The binder in this story settles over a mixed patch of its target: a greasy strip with aromatic rings, a cluster of acidic side chains along one edge, and exposed strand backbone that can accept or offer hydrogen bonds. The target is an AsnC family transcriptional regulator from Rhodobacter, and the binder is a nanobody. Every structure here, and every gain, loss or tie, is a computer's estimate rather than a laboratory measurement.

Target sequence: MRCVFVQFRCQPGKTYAVADAIYDREVVSELYSTSGDFDLMAKVYVPEEEDVGHWLNQNLFDIEGISRTLTTMTFKAF

Starting nanobody: QVQLQESGGGLVQAGGSLRLSCAASGIISRFSIMAWYRQTPGKQRERIAIILPNRLAYYVDSVKGRFTISRDDAKNTMYLQMNSLIPEDTAVYYCNLLDTRGFEDKEFWGRGTQVTVSS

Here is the predicted structure of the unmutated complex.
Amino acid sequence: MRCVFVQFRCQPGKTYAVADAIYDREVVSELYSTSGDFDLMAKVYVPEEEDVGHWLNQNLFDIEGISRTLTTMTFKAF
Amino acid sequence: QVQLQESGGGLVQAGGSLRLSCAASGIISRFSIMAWYRQTPGKQRERIAIILPNRLAYYVDSVKGRFTISRDDAKNTMYLQMNSLIPEDTAVYYCNLLDTRGFEDKEFWGRGTQVTVSS
Repeated sequence: MRCVFVQFRCQPGKTYAVADAIYDREVVSELYSTSGDFDLMAKVYVPEEEDVGHWLNQNLFDIEGISRTLTTMTFKAF
Repeated sequence: QVQLQESGGGLVQAGGSLRLSCAASGIISRFSIMAWYRQTPGKQRERIAIILPNRLAYYVDSVKGRFTISRDDAKNTMYLQMNSLIPEDTAVYYCNLLDTRGFEDKEFWGRGTQVTVSS
């Protein structure tokens, strides 16, 4: 499994609805509201067999109310 | 601590079927990722199937179409349905659980169950 972090910027007034939809997809192990340029941050595991971009599009990024995302790939946990 | 116990292994003729079970005890996150591995003597342990909390499942090519992984979170149990068995499927089968909550992932292994497929 490949661990990635995804940050979401949500349309005005949509953050709770987007968070609920992300949670209901049951593909995210942790989900937080955040300050700064993004509204939400998720810890996501992607199968090594899959292309990360396509997998995220199919499982998360089709949710209504997302305005932009930033995906951070990880290499090593300390 | 999580403990895993496999069952359902045994001897079966080629073309036959078996269903393996993996029972988990202890505190289990519903966001845990579960998998089946197998190992033949002298070879490295191979992950053959993996299932996500939302029931999405992924398989290696050698078992696609023949094996089905499933999970019953209410019973803390994972299954492997093995159909159309061939002698090359003979191995010790291990269940694996990855707890993905928190900063550091925790991995747990069962003790394994022998599957022997005779020609």

Residues are numbered straight along each chain, so nanobody numbers don't follow the usual antibody schemes. On the target, the greasy strip includes M1, V27, Y45, P47, W55 and F78. The acidic residues are E26, E30 and E48 to E50, and the exposed strand backbone includes S29, K43 and Y45. The binder reaches for these with its three loops, CDR1, CDR2 and CDR3. Each mutant is compared with the reference, the best design so far.

The first mutant is R30P, in CDR1. The starting design has no trustworthy modelled placement on the target, so nobody can say what R30 touches. The replacement trades a long, positively charged side chain for a compact, rigid ring. R30P, applied to this binder, is predicted to yield a binder equivalent to the reference. The placement remains unclear, so the contacts offer no explanation, and R30 stays.

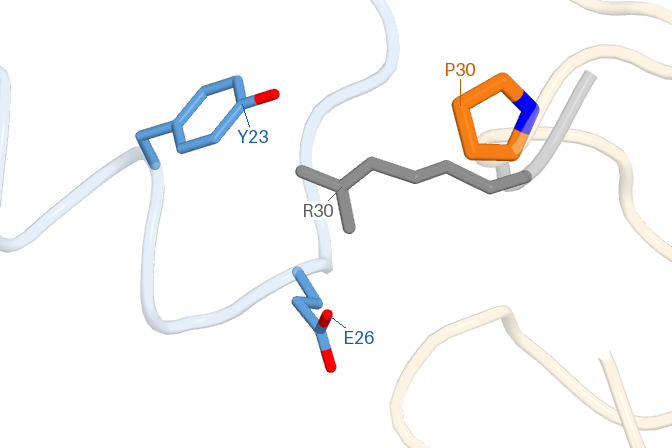
R30P in close-up, with the old side chain in gray, the new one in orange, and target residues Y23 and E26 in blue. The close-ups each come from a single predicted structure, whose polar contacts are dashed; only those that persist from model to model count as bonds in the text.

Next comes L56N in CDR2, a greasy side chain exchanged for a polar one. Again, the reference gives no dependable picture of what L56 meets. L56N is likely neutral for binding the target, relative to the reference, according to the predictions. With no reliable pose afterwards either, the reason is open. The reference keeps L56.

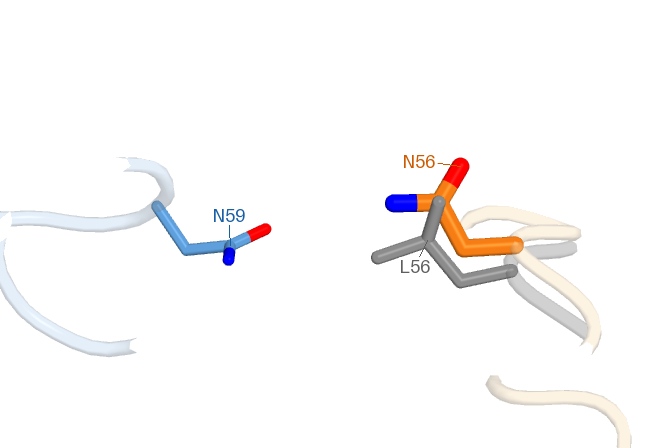
L56N in close-up, with target residue N59.

The third mutant joins two loops: I33F in CDR1 and D105Y in CDR3. One enlarges a greasy side chain; the other replaces an acid with an aromatic ring. Neither old residue has a contact that can be trusted. Following I33F + D105Y, predicted binding is unaltered. The pose is still uncertain, and a tie for the pair could even hide opposing effects. Neither replacement is carried forward.

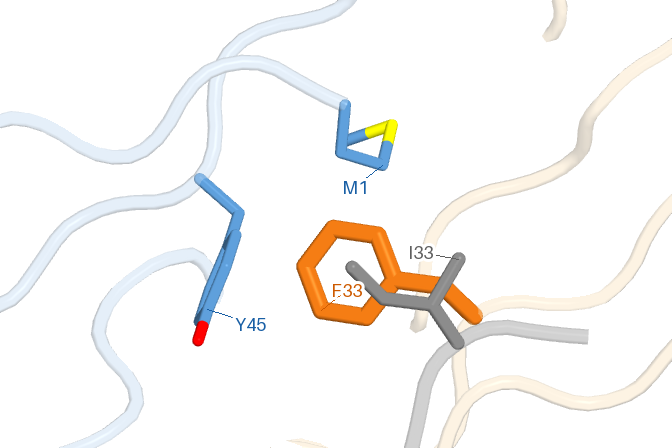
I33F in close-up, with target residues M1 and Y45.

L52Y changes the middle of CDR2, giving a greasy side chain an aromatic ring with a hydroxyl. What L52 does at the interface is unknown, for the same lack of a clear pose. For the L52Y variant, predicted affinity rises relative to the reference. Now a placement emerges: Y52 rests against the target's M1, V27, P47 and W55, and its side chain hydrogen-bonds to the backbone of Y45. A ring that is both greasy and polar plausibly suits this mixed spot. L52Y joins the reference.

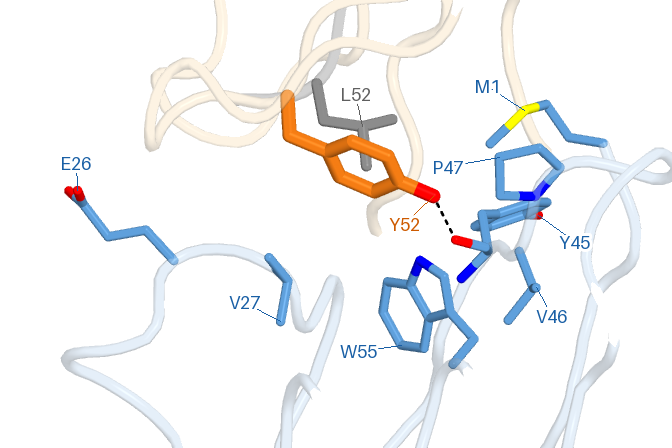
L52Y in close-up, with target residues M1, E26, V27, Y45, V46, P47 and W55.

F103Y adds a hydroxyl to an aromatic ring in CDR3. In the reference, F103 has no lasting contact with the target. F103Y, applied to this binder, is predicted to yield a binder equivalent to the reference. Y103 finds no steady partner either, which probably explains why the extra polar group matters so little. F103 remains.

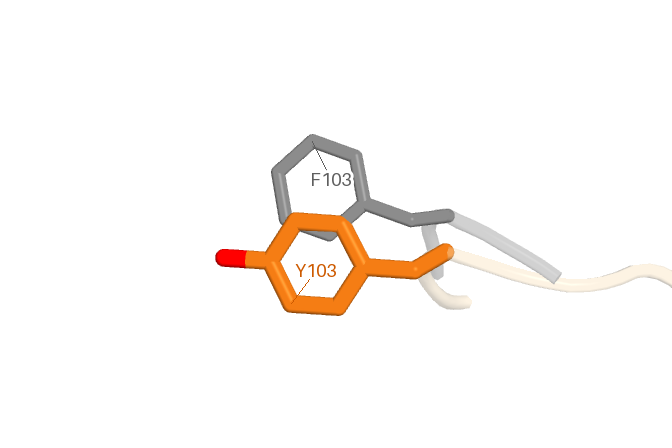
F103Y in close-up, where no target residue lies near enough to be drawn.

D105I, also in CDR3, replaces an acid with a greasy branched side chain. D105 hydrogen-bonds to the target's Y45 and lies against it. D105I is likely beneficial for binding the target, relative to the reference, in the computed ranking. I105 gives up the hydrogen bond but still rests on Y45. Contacts from I33 and L98 to Y45, and from I50 to M1, disappear, so the contact list alone doesn't account for the gain. A greasy side chain may simply suit the aromatic neighbor better than a charged one. I105 enters the reference.

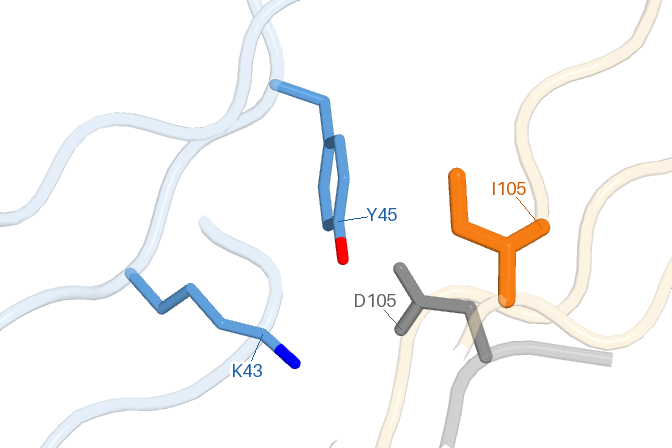
D105I in close-up, with target residues K43 and Y45.

The next mutant pairs F31H with I33V in CDR1. F31 lies against the target's Y23, while I33 touches M1. The replacements make the first side chain more polar and the second a little smaller. Following F31H + I33V, predicted binding is reduced. H31 only grazes S29 and V33 only brushes M1, although R30 gains a hydrogen bond to the backbone of Y23. Less greasy contact is a reasonable suspect, but the pair can't say which replacement costs more. Both are dropped.

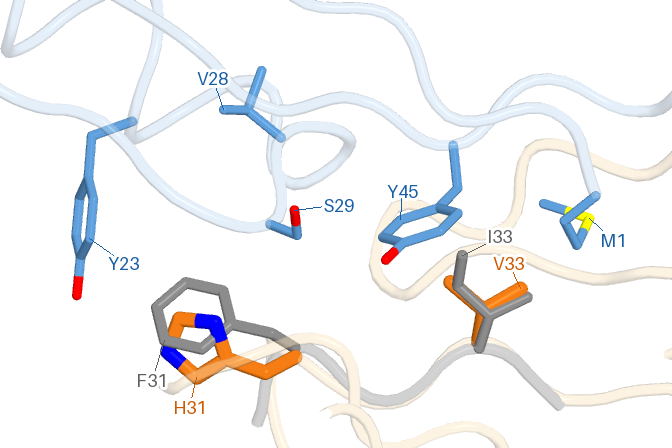
F31H + I33V in close-up, with target residues M1, Y23, V28, S29 and Y45.

Y52F + N54K works on CDR2. Y52 packs against V27 and W55 and hydrogen-bonds to the backbone of Y45. N54 hydrogen-bonds to the backbone of R25 and sits against E26. The mutant removes a hydroxyl at one position and introduces a positive charge at the other. For the Y52F + N54K variant, predicted affinity falls sharply relative to the reference. The dependable placement vanishes too, so there are no new contacts to read, and the blame can't be divided here. The reference keeps Y52 and N54.

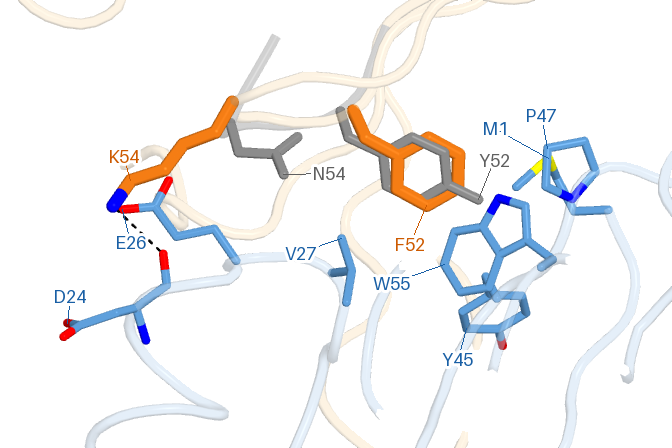
Y52F + N54K in close-up, with target residues M1, D24, E26, V27, Y45, P47 and W55.

N54S + L98M combines a smaller polar side chain in CDR2 with a more flexible greasy one in CDR3. N54 has the contacts with R25 and E26 just described; L98 makes only light contact with the target's M1. N54S + L98M, applied to this binder, is predicted to yield a tighter binder of the target. S54 still rests on E26 and now shares a backbone-to-backbone hydrogen bond with it, while M98 settles firmly against M1. Both changes look compatible with the gain, but neither can claim it alone. Both are carried forward.

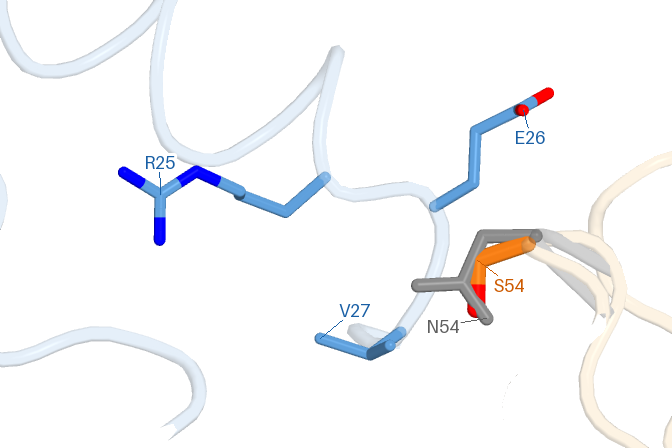
N54S in close-up, with target residues R25, E26 and V27.

E104G strips an acidic side chain from CDR3. E104 has no steady contact with the target. E104G is likely strongly beneficial for binding the target, relative to the reference, by the model's estimate. G104 itself just skims Y45. The larger changes are next door: R101 hydrogen-bonds to the backbone of S29, and F103 now packs on A77 and F78. Glycine's flexibility may let the loop settle into these contacts. G104 joins the reference.

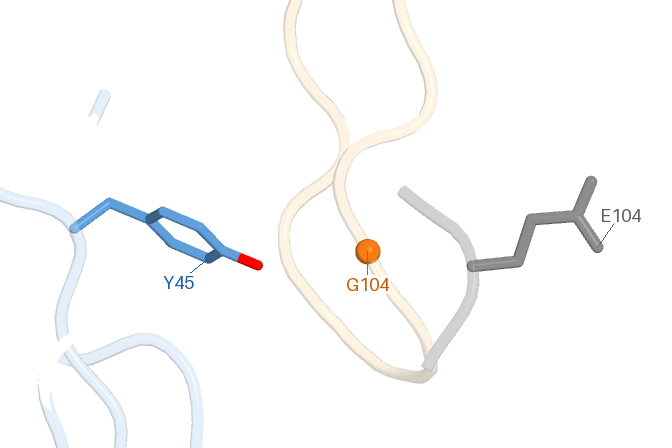
E104G in close-up, with the old binder laid onto the new pose and target residue Y45 drawn.

G102S puts a small polar side chain on another CDR3 glycine. The backbone of G102 hydrogen-bonds to the target's E30 and K43. Following G102S, predicted binding is greatly reduced. S102 keeps the backbone link to K43 but loses the one to E30, and F103 lets go of A77. Even a small side chain may disturb this tight stretch. G102 stays.

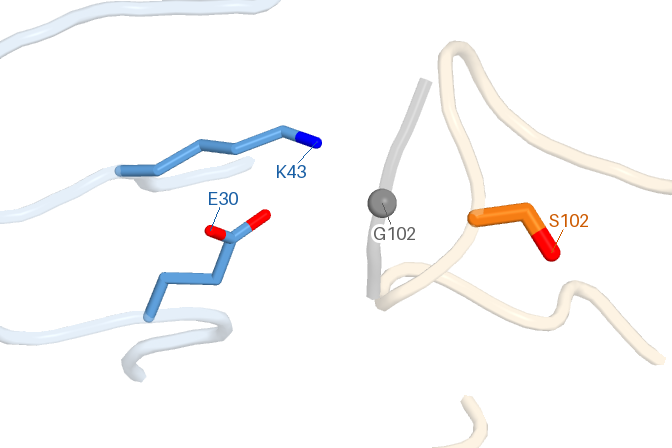
G102S in close-up, with target residues E30 and K43.

T100S, again in CDR3, removes one methyl group and keeps the hydroxyl. T100 hydrogen-bonds to S29, makes a backbone hydrogen bond to K43 and packs on Y45. For the T100S variant, predicted affinity falls sharply relative to the reference. S100 keeps every one of those contacts, but F103 loses A77 and I105 loses M1. The missing methyl may loosen the loop, though these contacts hardly explain so large a drop. T100 is retained.

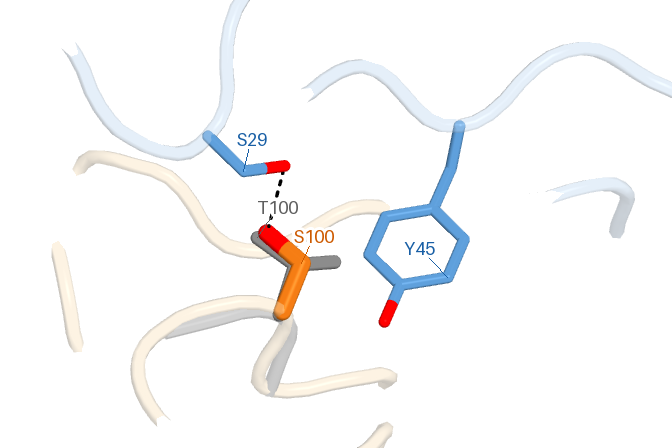
T100S in close-up, with target residues S29 and Y45.

G104Y + I105D places a bulky aromatic beside an acid in CDR3. G104 skims Y45, while I105 packs on M1 and Y45. G104Y + I105D, applied to this binder, is predicted to yield a far looser binder of the target. D105 gains a salt bridge with K43 and a hydrogen bond to Y45, and I33 and M98 also move against Y45. Yet Y104 finds no steady partner, R30 loses its salt bridge with E26, and F103 leaves A77 and F78. The new polar bonds apparently don't repay those losses, but the two replacements can't be judged separately. Neither is kept.

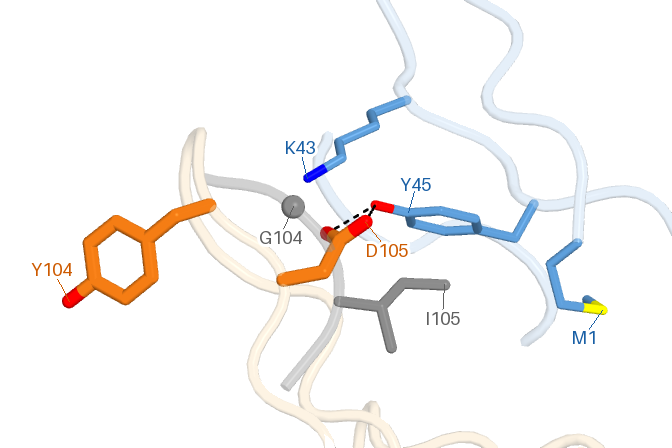
G104Y + I105D in close-up, with target residues M1, K43 and Y45.

G102L returns to the glycine whose backbone bonds to E30 and K43, this time adding a large greasy side chain. G102L is likely strongly detrimental to binding the target, relative to the reference, in the predictions. L102 retains both backbone hydrogen bonds, but R101 loses the backbone of S29 and F103 loses A77 and F78. The added bulk probably upsets the neighbors more than the position itself. The reference keeps G102.

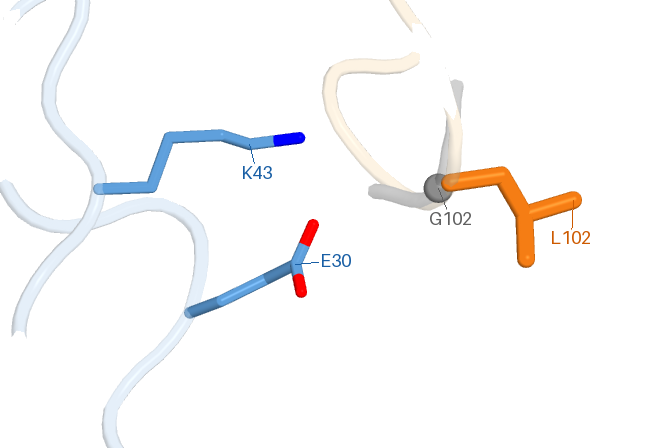
G102L in close-up, with target residues E30 and K43.

G102P tests a rigid ring at the same glycine, with the same two backbone hydrogen bonds at stake. Following G102P, predicted binding is greatly reduced. P102 merely grazes K43, both backbone bonds are gone, and F103 again loses A77. Proline stiffens the backbone and limits its hydrogen bonding, a likely poor match for this role. G102 holds its place.

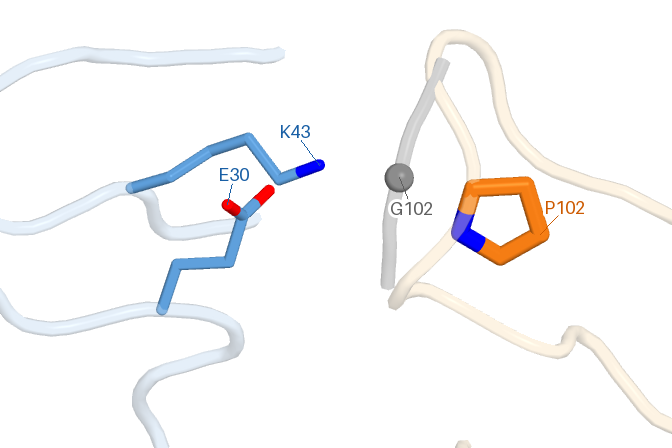
G102P in close-up, with target residues E30 and K43.

Y52F now appears on its own, removing just the hydroxyl from the CDR2 tyrosine. Y52 packs on V27, P47 and W55 and hydrogen-bonds to the backbone of Y45. For the Y52F variant, predicted affinity falls sharply relative to the reference. F52 keeps all that packing and even adds M1, but the hydrogen bond is lost. That points to the hydroxyl as an important part of this residue's value. Y52 stays.

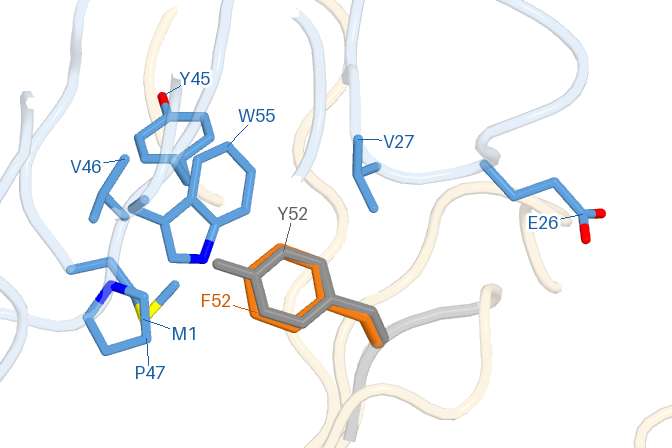
Y52F in close-up, with target residues M1, E26, V27, Y45, V46, P47 and W55.

L56I swaps one greasy side chain for another of the same size in CDR2. L56 lightly touches V27, W55 and N59. L56I, applied to this binder, is predicted to yield a binder equivalent to the reference. I56 still grazes V27 and N59 but no longer reaches W55. Such light contacts probably contribute little either way. The reference keeps L56.

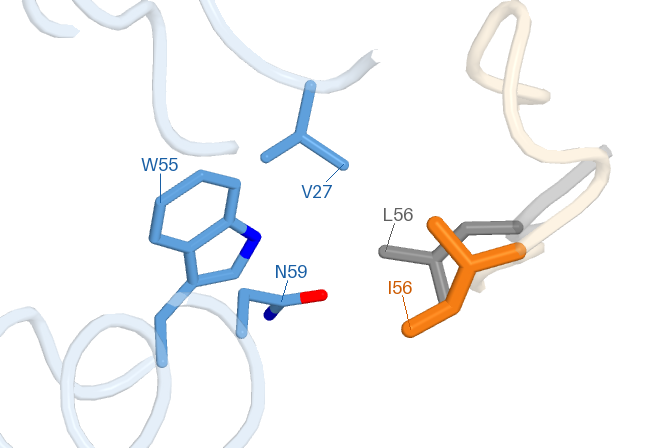
L56I in close-up, with target residues V27, W55 and N59.

I33V + I105P trims a CDR1 side chain and puts a rigid ring in CDR3. I33 lightly touches M1 and Y45; I105 packs on both. I33V + I105P is likely strongly detrimental to binding the target, relative to the reference, as modelled. V33 only grazes M1, and P105 holds Y45 but not M1. M98 gains Y45, while R101 loses the backbone of S29 and F103 loses A77. Reduced greasy contact and a stiffer loop may both contribute, with no way to separate them. Neither replacement is adopted.

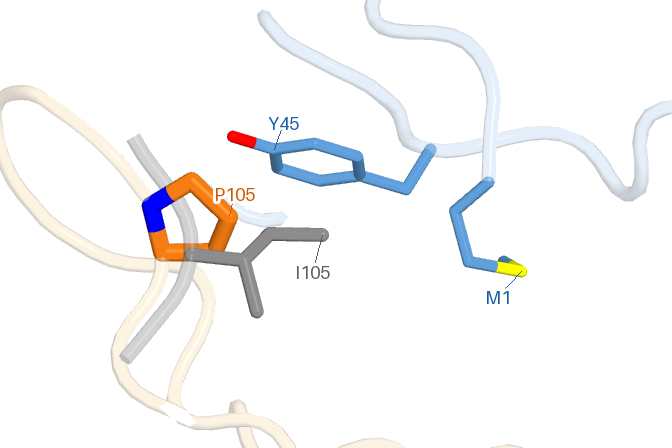
I105P in close-up, with target residues M1 and Y45.

The overall best is therefore the E104G mutant, which carries L52Y, N54S, L98M, E104G and D105I together. It is predicted to bind far better than the starting design, with a confident modelled interface.

Final nanobody: QVQLQESGGGLVQAGGSLRLSCAASGIISRFSIMAWYRQTPGKQRERIAIIYPSRLAYYVDSVKGRFTISRDDAKNTMYLQMNSLIPEDTAVYYCNLMDTRGFGIKEFWGRGTQVTVSS

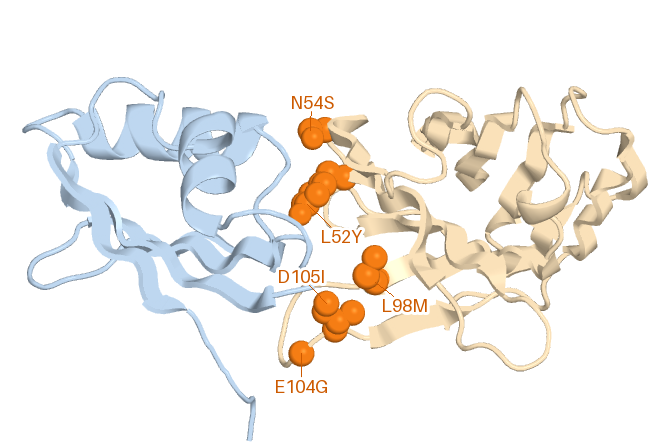
The whole final complex, with the target in pale blue, the binder in pale orange, and side chains that differ from the start as orange spheres.

What does this target want from a binder? In CDR2, the predictions favor a tyrosine at 52, with a ring for V27, P47 and W55 and a hydroxyl for the backbone of Y45. Phenylalanine isn't enough. A small polar residue at 54 suits the stretch around E26, though serine's benefit is only known alongside M98. Y58, never varied, packs on P47, E50 and W55 and hydrogen-bonds to W55. Position 56 appears tolerant.

CDR3 needs both grip and freedom. The predictions favor threonine at 100 and glycine at 102, where serine, leucine and proline all fare much worse. Glycine at 104 beats glutamate, and the loop then brings F103 onto A77 and F78. At 105, a greasy isoleucine beats aspartate against Y45. M98 adds contact with M1, but its separate worth is untested.

Around the edge, positive charge meets acid: R30 pairs with E26, and framework R47 with E48 and E49. R30P looks harmless only in the starting design, before there is a clear pose, so it says little about the final one. F31 packs on Y23 and S29, and keeping it greasy and aromatic looks sensible, although histidine was tried only in company.

The things to avoid are bulk or stiffness at 102, loss of the hydroxyl at 52, and an acid at 105 in place of a greasy side chain. Above all, a new contact isn't automatically a gain: the salt bridge from D105 to K43 arrives in a mutant predicted to bind far worse.